Side-chain substitutions in a minibinder against a bacterial transcriptional regulator

The starting design is an 86-residue minibinder that rests its second and third helices against a transcriptional regulator from Actinomycetota.

Target: MSKSSRSADDACCPPGALLREPLSAAAATDMATKLKALADPVRLQLFSAVASHAGGEACVCDISAGVEVSQPTISHHLRVLRDAGLLTSQRRASWVYYAVVPDALASLAVLLGATSAQMSA

Starting design: GLSLEEIRELLRRLIFTAQMGAVAKIMRAYGLNRDEEAKRLFHELFIAQDAYYEEGDDEELYERMQRAGRELLAALIARIAERAAQ

This is the structural model for those sequences.
């Protein structure tokens, strides 16, 4: 019996494995769409601005303050993020809010490593 | 800092060239990102700009955007002036 690998833990994955199993074709397609949407510095800034607010949601006023670009650029990038399933938007009374889609964030974290499963305090 | 008139001229230029990131940053500096009416007017302008830029040179959408810009400018200046007074 080799000492190369062990399936030892019930938390998530065997020691040494970064994923429980390979992505299905459908999951890979969905993930690629999300990664393409995030492959832009301004879109990363906007996404992280939303993710850094309490509850993972922020109004467009607060999101806009984090970038120094014009409104058509902000609006375009927010649309790209929403269409990829990374953000949702809604109008609440007098405000437009954007929120991170929790399942989308979780899927990205699992693919990129177990950092979102880390219970750091 | 900037005088009230310098702030007014800066905001006017930013609003009417759609530099809404800079407008939002100035609002935050004066705590106006927590002011309900200032936020509402910011959002109304943002939506009007979005509609105008999506459709192109539509005269009705242009006038809606211009009106929203004037309303936001007036509201921001009034609130900044009030905070500067006392």
């Amino acid at each position: 019996m080799s000492k190369s690998s062990r399936s030892a833990d019930d938390a998530c994955c065997p020691p040494g494995a970064l994923l429980r199993e390979p992505l299905s074709a459908a999951a890979a397609t969905d993930m690629a769409t999300k990664l393409k949407a995030l492959a832009d510095p301004v879109r990363l800034q906007l996404f992280s601005a939303v993710a850094s607010h309490a509850g993972g949601e922020a109004c467009v006023c607060d999101i806009s303050a984090g970038v120094e670009v014009s409104q058509p650029t902000i609006s375009h990038h927010l649309r790209v993020l929403r269409d990829a399933g990374l953000l949702t938007s809604q109008r609440r009374a007098s405000w437009v809010y954007y929120a991170v889609v929790p399942d989308a964030l979780a899927s990205l974290a699992v693919l990129l490593g177990a950092t979102s499963a880390q219970m750091s305090a | 800092g900037l005088s009230l008139e310098e702030i007014r001229e800066l905001l006017r230029r930013l609003i009417f060239t759609a530099q809404m990131g800079a407008v939002a940053k100035i609002m935050r500096a004066y705590g106006l990102n927590r002011d309900e009416e200032a936020k509402r007017l910011f959002h109304e302008l943002f939506i009007a700009q979005d509609a105008y830029y999506e459709e192109g040179d539509d005269e009705e959408l242009y006038e809606r955007m211009q009106r929203a810009g004037r309303e936001l400018l007036a509201a921001l200046i009034a609130r900044i002036a009030e905070r500067a007074a006392q």

The binder's helix 2 lies along target residues Cys61 to Glu68, and the loop before it meets target Ser70 and Gln71. Helix 3 stretches from target Trp95, on a strand, across Val60 to the helix bearing Gln71, Pro72 and Ser75. All structures and effects on binding here come from a model, with nothing measured in the laboratory. Each mutant is made from and compared with the reference, the best design so far.

Tyr53Leu alters a helix 3 residue that leans on target Pro72. Predicted affinity decreases sharply, and the model cannot place the mutant reliably. Aromatic rings stack well against proline, and leucine probably lacks the flat face needed.

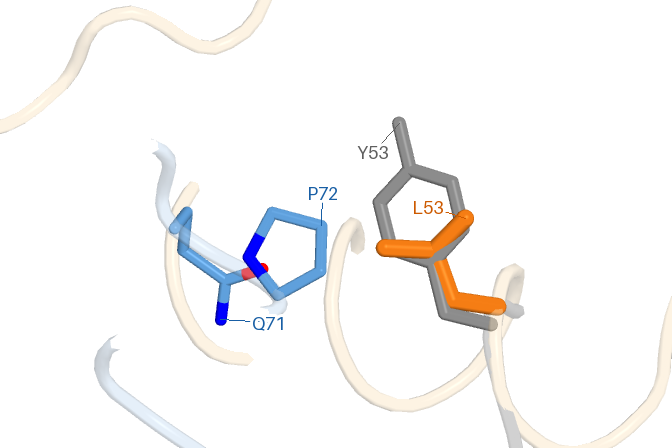
Tyr53Leu beside target Gln71 and Pro72, with the old side chain gray, the new one orange and target residues blue. Dashes in these pictures mark polar contacts in a single prediction; only those that persist from model to model count as bonds in the text.

Phe46Val replaces a helix 3 ring that contacts target Val60, Gln71 and Ile74. The modelled interaction gets far weaker, with no dependable binding arrangement. Valine is likely too short to cover this largely nonpolar patch, and its branching near the backbone suits helices poorly.

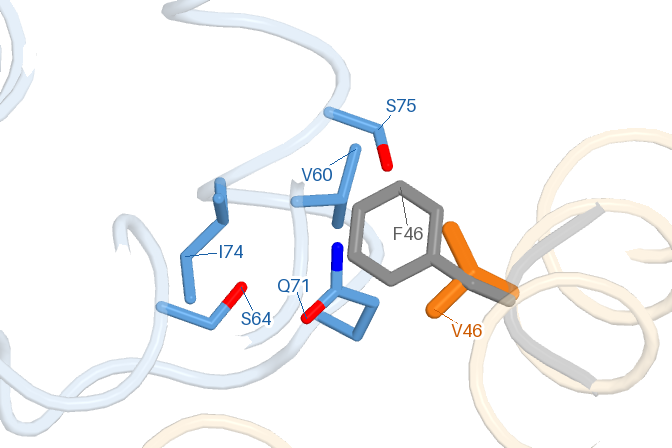
Phe46Val among target Val60, Ser64, Gln71, Ile74 and Ser75.

Gln49Met, a turn further along, changes a side chain lying against target Gln71. Predicted affinity falls steeply, and the binder's position becomes uncertain. The two side chains are similar in length, which suggests that the polar amide matters beside the target's own glutamine.

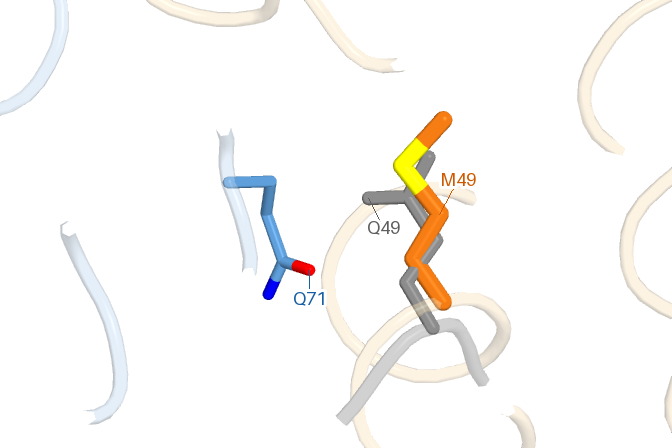
Gln49Met next to target Gln71.

Gly21Asp adds a side chain in helix 2, where glycine only grazes target Ser64, Ala65, Val67, Val69 and Ile74. The modelled interaction gets stronger, and this mutant becomes the reference. Asp21 fits against the target's Val67 to Val69 loop and hydrogen bonds to the Val69 backbone. Binder Lys25 gains a hydrogen bond to the backbone of target Val67, while binder Arg28 loses one to that of Asp62. In this setting, the new contacts may outweigh repulsion from nearby target Glu68.

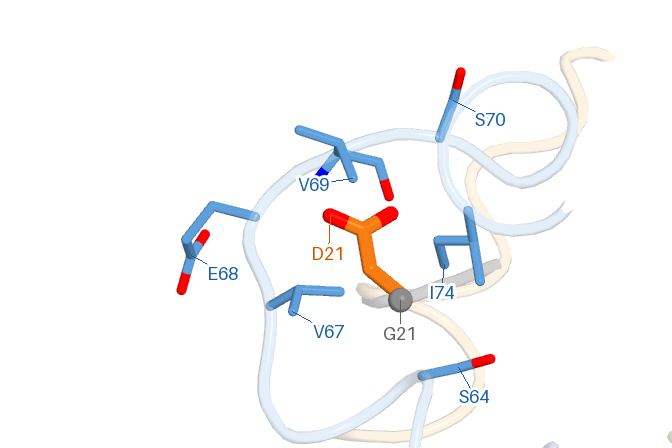
Gly21Asp by target Val67, Glu68, Val69 and Ser70.

Asp50Gly removes a helix 3 side chain that hydrogen bonds to target Ser75 and forms a salt bridge with Arg79. The result is a large decrease in predicted affinity, without a trustworthy complex. Glycine can make neither side-chain interaction and may also loosen the helix.

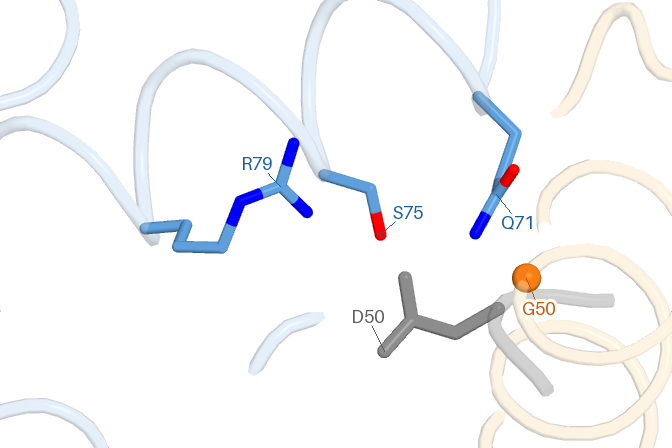
Asp50Gly with target Gln71, Ser75 and Arg79.

His43Met+Glu54Gln changes two helix 3 residues. The histidine sits against target Val60, Trp95 and Val96, while the glutamate just brushes Arg79. The modelled interaction becomes much weaker, and no clear docking emerges. The more extensive contacts of His43 make its loss the likelier cause, but the two effects cannot be separated.

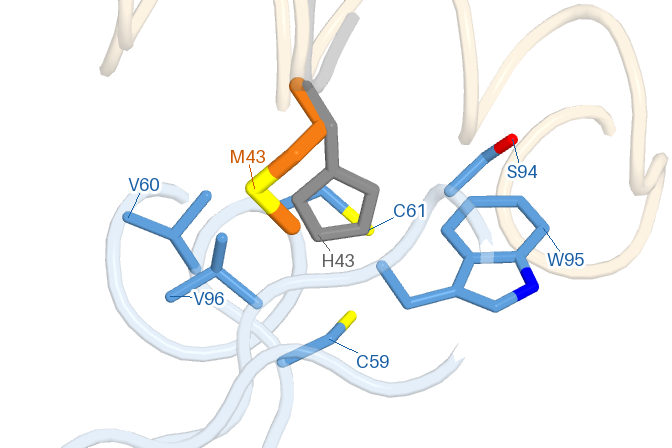
His43Met amid target Cys59, Val60, Cys61, Ser94, Trp95 and Val96.

Ile47Asn puts an amide in helix 3, where isoleucine lightly touches target Arg91 and Val96. Predicted affinity drops heavily, leaving the binding geometry unresolved. Such faint contacts do not explain the drop, though asparagine's lower hydrophobicity and poor helix-forming tendency may contribute.

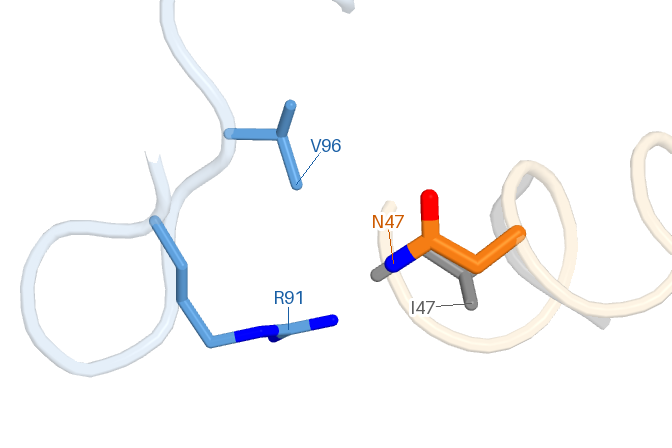
Ile47Asn near target Arg91 and Val96.

Phe46Trp enlarges the ring that now contacts target Val60, Gln71, Ile74 and Ser75. The modelled interaction gets far stronger, making this the new reference. Trp46 keeps the same neighbors, although its backbone no longer hydrogen bonds to Gln71. Binder Asp50 now bonds to that glutamine, binder Ile47 settles against target Arg91, and binder Arg28 forms a salt bridge with target Asp62. The broader ring probably fills the patch more completely.

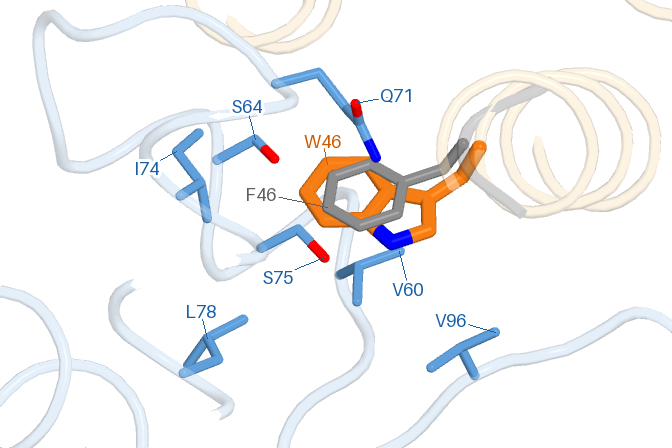
Phe46Trp among target Val60, Gln71, Ile74, Ser75 and Leu78.

Gln19Met lies in the loop before helix 2, where the glutamine currently has no consistent contact with the target. Predicted affinity decreases greatly, and the model finds no convincing placement. The contacts offer no explanation.

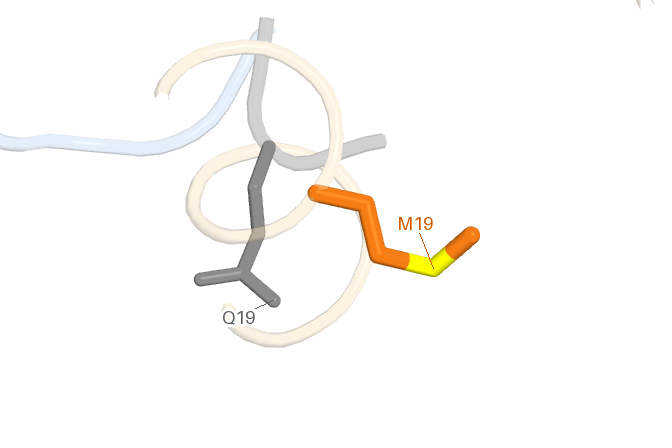
Gln19Met laid onto the earlier design's pose, with no target residue close enough to draw.

Ala18Ser+Asp21Gly pairs a loop substitution with a return to glycine in helix 2. Ala18 shares a backbone hydrogen bond with target Gln71, and Asp21 holds the target's Val67 to Val69 loop. Predicted affinity increases, so both substitutions enter the reference. Ser18 keeps the backbone bond, while Gly21 makes only glancing contact. Binder Gln19 meets target Ser70, and binder Lys25 trades its bond to target Val67 for a salt bridge with Glu68, although binder Arg28 loses its salt bridge. Removing a negative charge near Glu68 may help, but aspartate was favored earlier, and neither substitution can be credited alone.

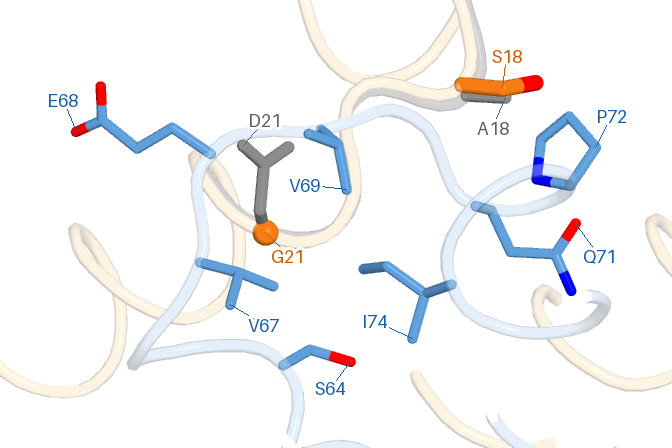
Ala18Ser+Asp21Gly with target Val67, Glu68, Val69 and Gln71.

Trp46Ile exchanges the ring lying on target Val60, Gln71, Ile74 and Ser75 for a branched aliphatic group. A much weaker modelled interaction follows, with no reliable pose. Together with the valine result, this suggests that hydrophobicity is not enough and that the site needs a broad aromatic surface.

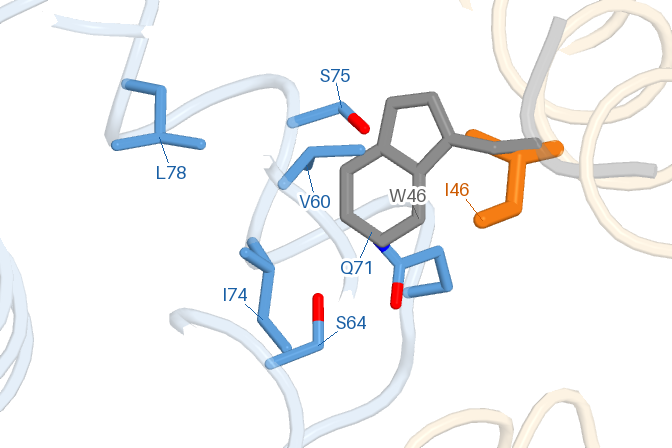
Trp46Ile facing target Val60, Gln71, Ile74 and Ser75.

Ala24Ile adds bulk where helix 2 meets target Cys61, Ser64 and Ala65. The modelled interaction gets weaker. Ile24 retains Cys61 and Ala65 but loses Ser64, and binder Met27 and Lys39 both come away from Cys61. The larger side chain probably wedges apart closely fitting surfaces.

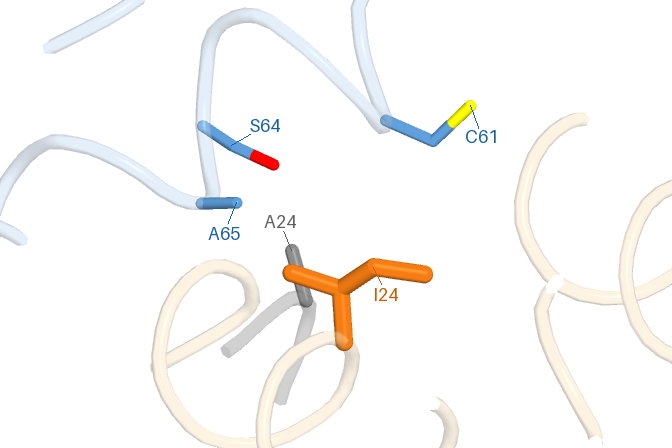
Ala24Ile against target Cys61, Ser64 and Ala65.

Gln49Phe places a ring where the binder's glutamine rests on target Gln71. Predicted affinity decreases. Phe49 still touches Gln71, while contacts around binder Trp46 shift and binder Ala24 loses target Ser64. As with methionine, a nonpolar replacement seems a poorer partner for the target's amide.

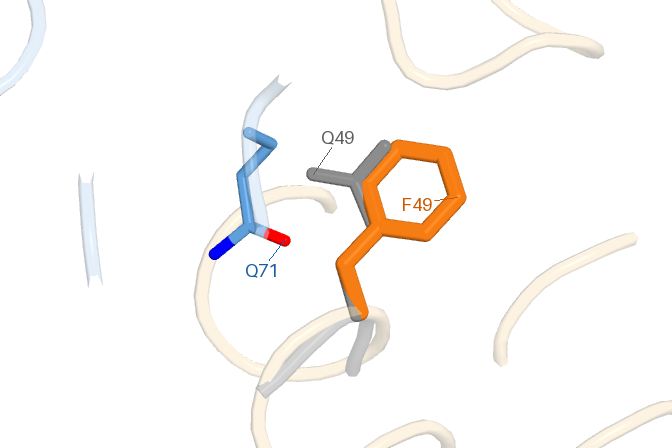
Gln49Phe alongside target Gln71.

Glu36Asp shortens a helix 3 side chain that lies against target Trp95. Predicted affinity is essentially unchanged, and the reference keeps glutamate. Asp36 scarcely reaches the ring, while binder Glu44 picks up target Ser94. The glutamate's contact may be worth little, or the new one may compensate.

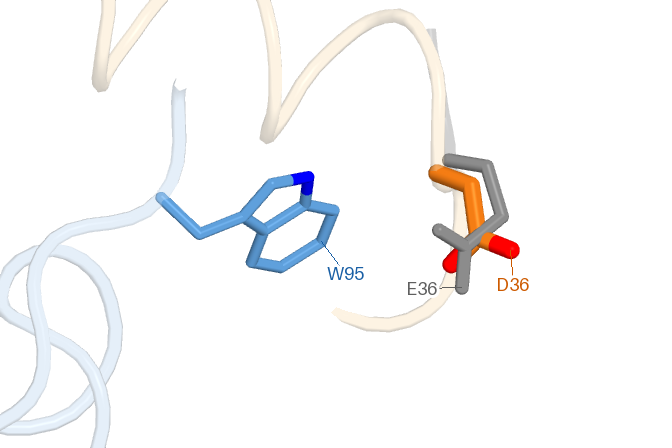
Glu36Asp near target Trp95.

Met27Arg brings a charge to the helix 2 position that covers target Cys61. The modelled interaction weakens. Arg27 hardly contacts the cysteine, and binder Arg28 replaces binder Lys39 as the salt-bridge partner of target Asp62. The fairly nonpolar cysteine probably suits methionine better than a charged group.

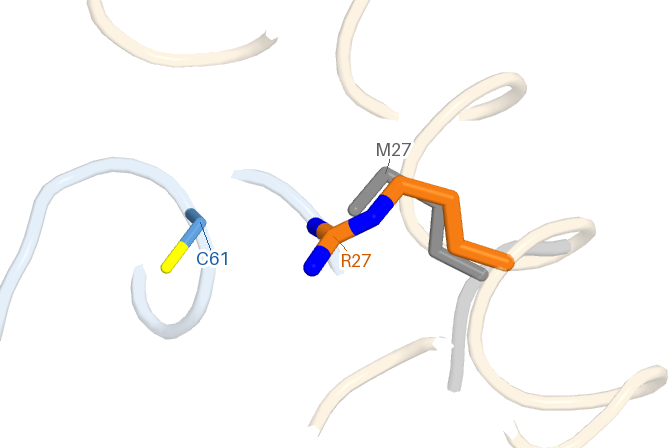
Met27Arg beside target Cys61.

Glu36Met swaps the acid resting on target Trp95 for an uncharged side chain of similar reach. Predicted affinity increases, and the mutant takes over as the reference. Met36 stays on Trp95, where its sulfur and nonpolar surface plausibly suit the ring better than either acid. In helix 2, Gly21 gains a backbone hydrogen bond with target Val69, and Lys25 and Arg28 settle against target Glu68 and Ala65, respectively.

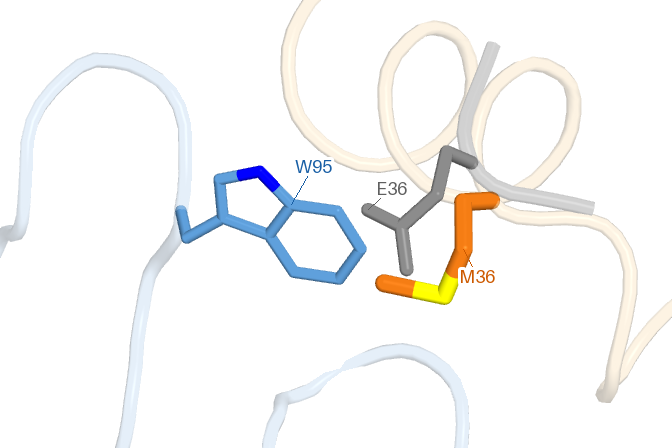
Glu36Met against target Trp95.

Gln19Phe changes the loop residue that now contacts target Ser70. The modelled interaction gets weaker. Phe19 reaches both Ser70 and Val69, but binder Gly21 loses its backbone bond to Val69, and binder Ala24 and Lys25 lose some packing. The ring may gain its contact at the cost of how helix 2 sits.

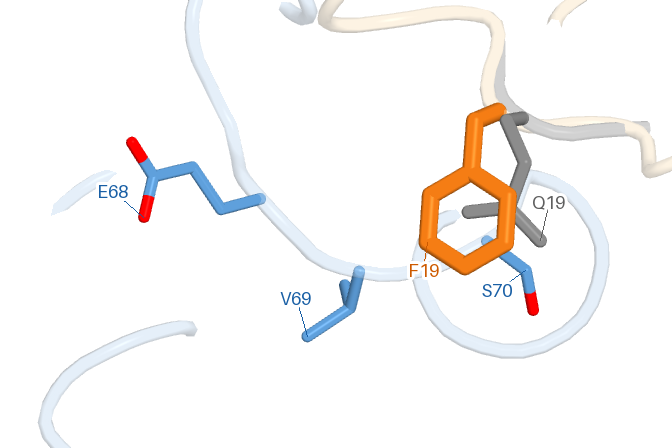
Gln19Phe by target Glu68, Val69 and Ser70.

The best design overall is Ala18Ser+Glu36Met+Phe46Trp, with position 21 back to its original glycine. Its predicted affinity is far higher than that of the starting design, and its interface is modelled with confidence.

Final design: GLSLEEIRELLRRLIFTSQMGAVAKIMRAYGLNRDMEAKRLFHELWIAQDAYYEEGDDEELYERMQRAGRELLAALIARIAERAAQ

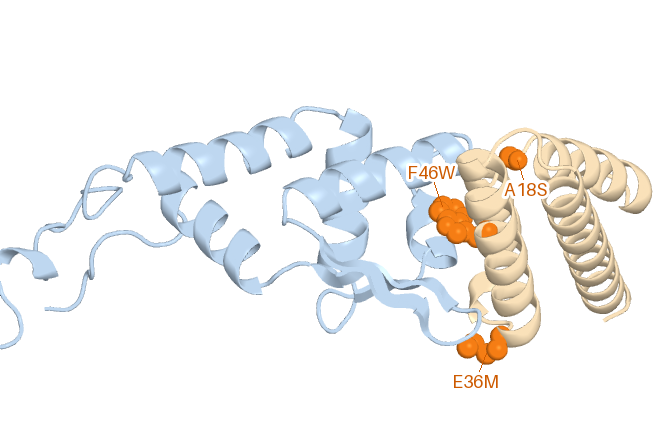
The final complex, with the target pale blue, the binder pale orange and the side chains that differ from the start as orange spheres.

Against this target, the predictions favor a large aromatic at binder position 46, with tryptophan the best tried, over target Val60, Gln71, Ile74 and Ser75. They also favor methionine at 36 against target Trp95. Elsewhere in helix 3, they support keeping Tyr53 on target Pro72, polar Gln49 and Asp50 around target Gln71, and nonpolar Ile47 by target Val96. Binder His43 probably belongs in this group, though it was changed only as part of a pair.

In helix 2, the predictions prefer a small residue at 24 and methionine at 27 over target Cys61. Position 21 can reach the backbone of target Val69 as either glycine or aspartate, while the preceding loop accepts serine at 18 and does best with glutamine at 19. The changes to avoid are smaller aliphatic groups in place of the rings at 46 and 53, hydrophobic replacements at 19 and 49, bulk at 24, arginine at 27, asparagine at 47 and glycine at 50.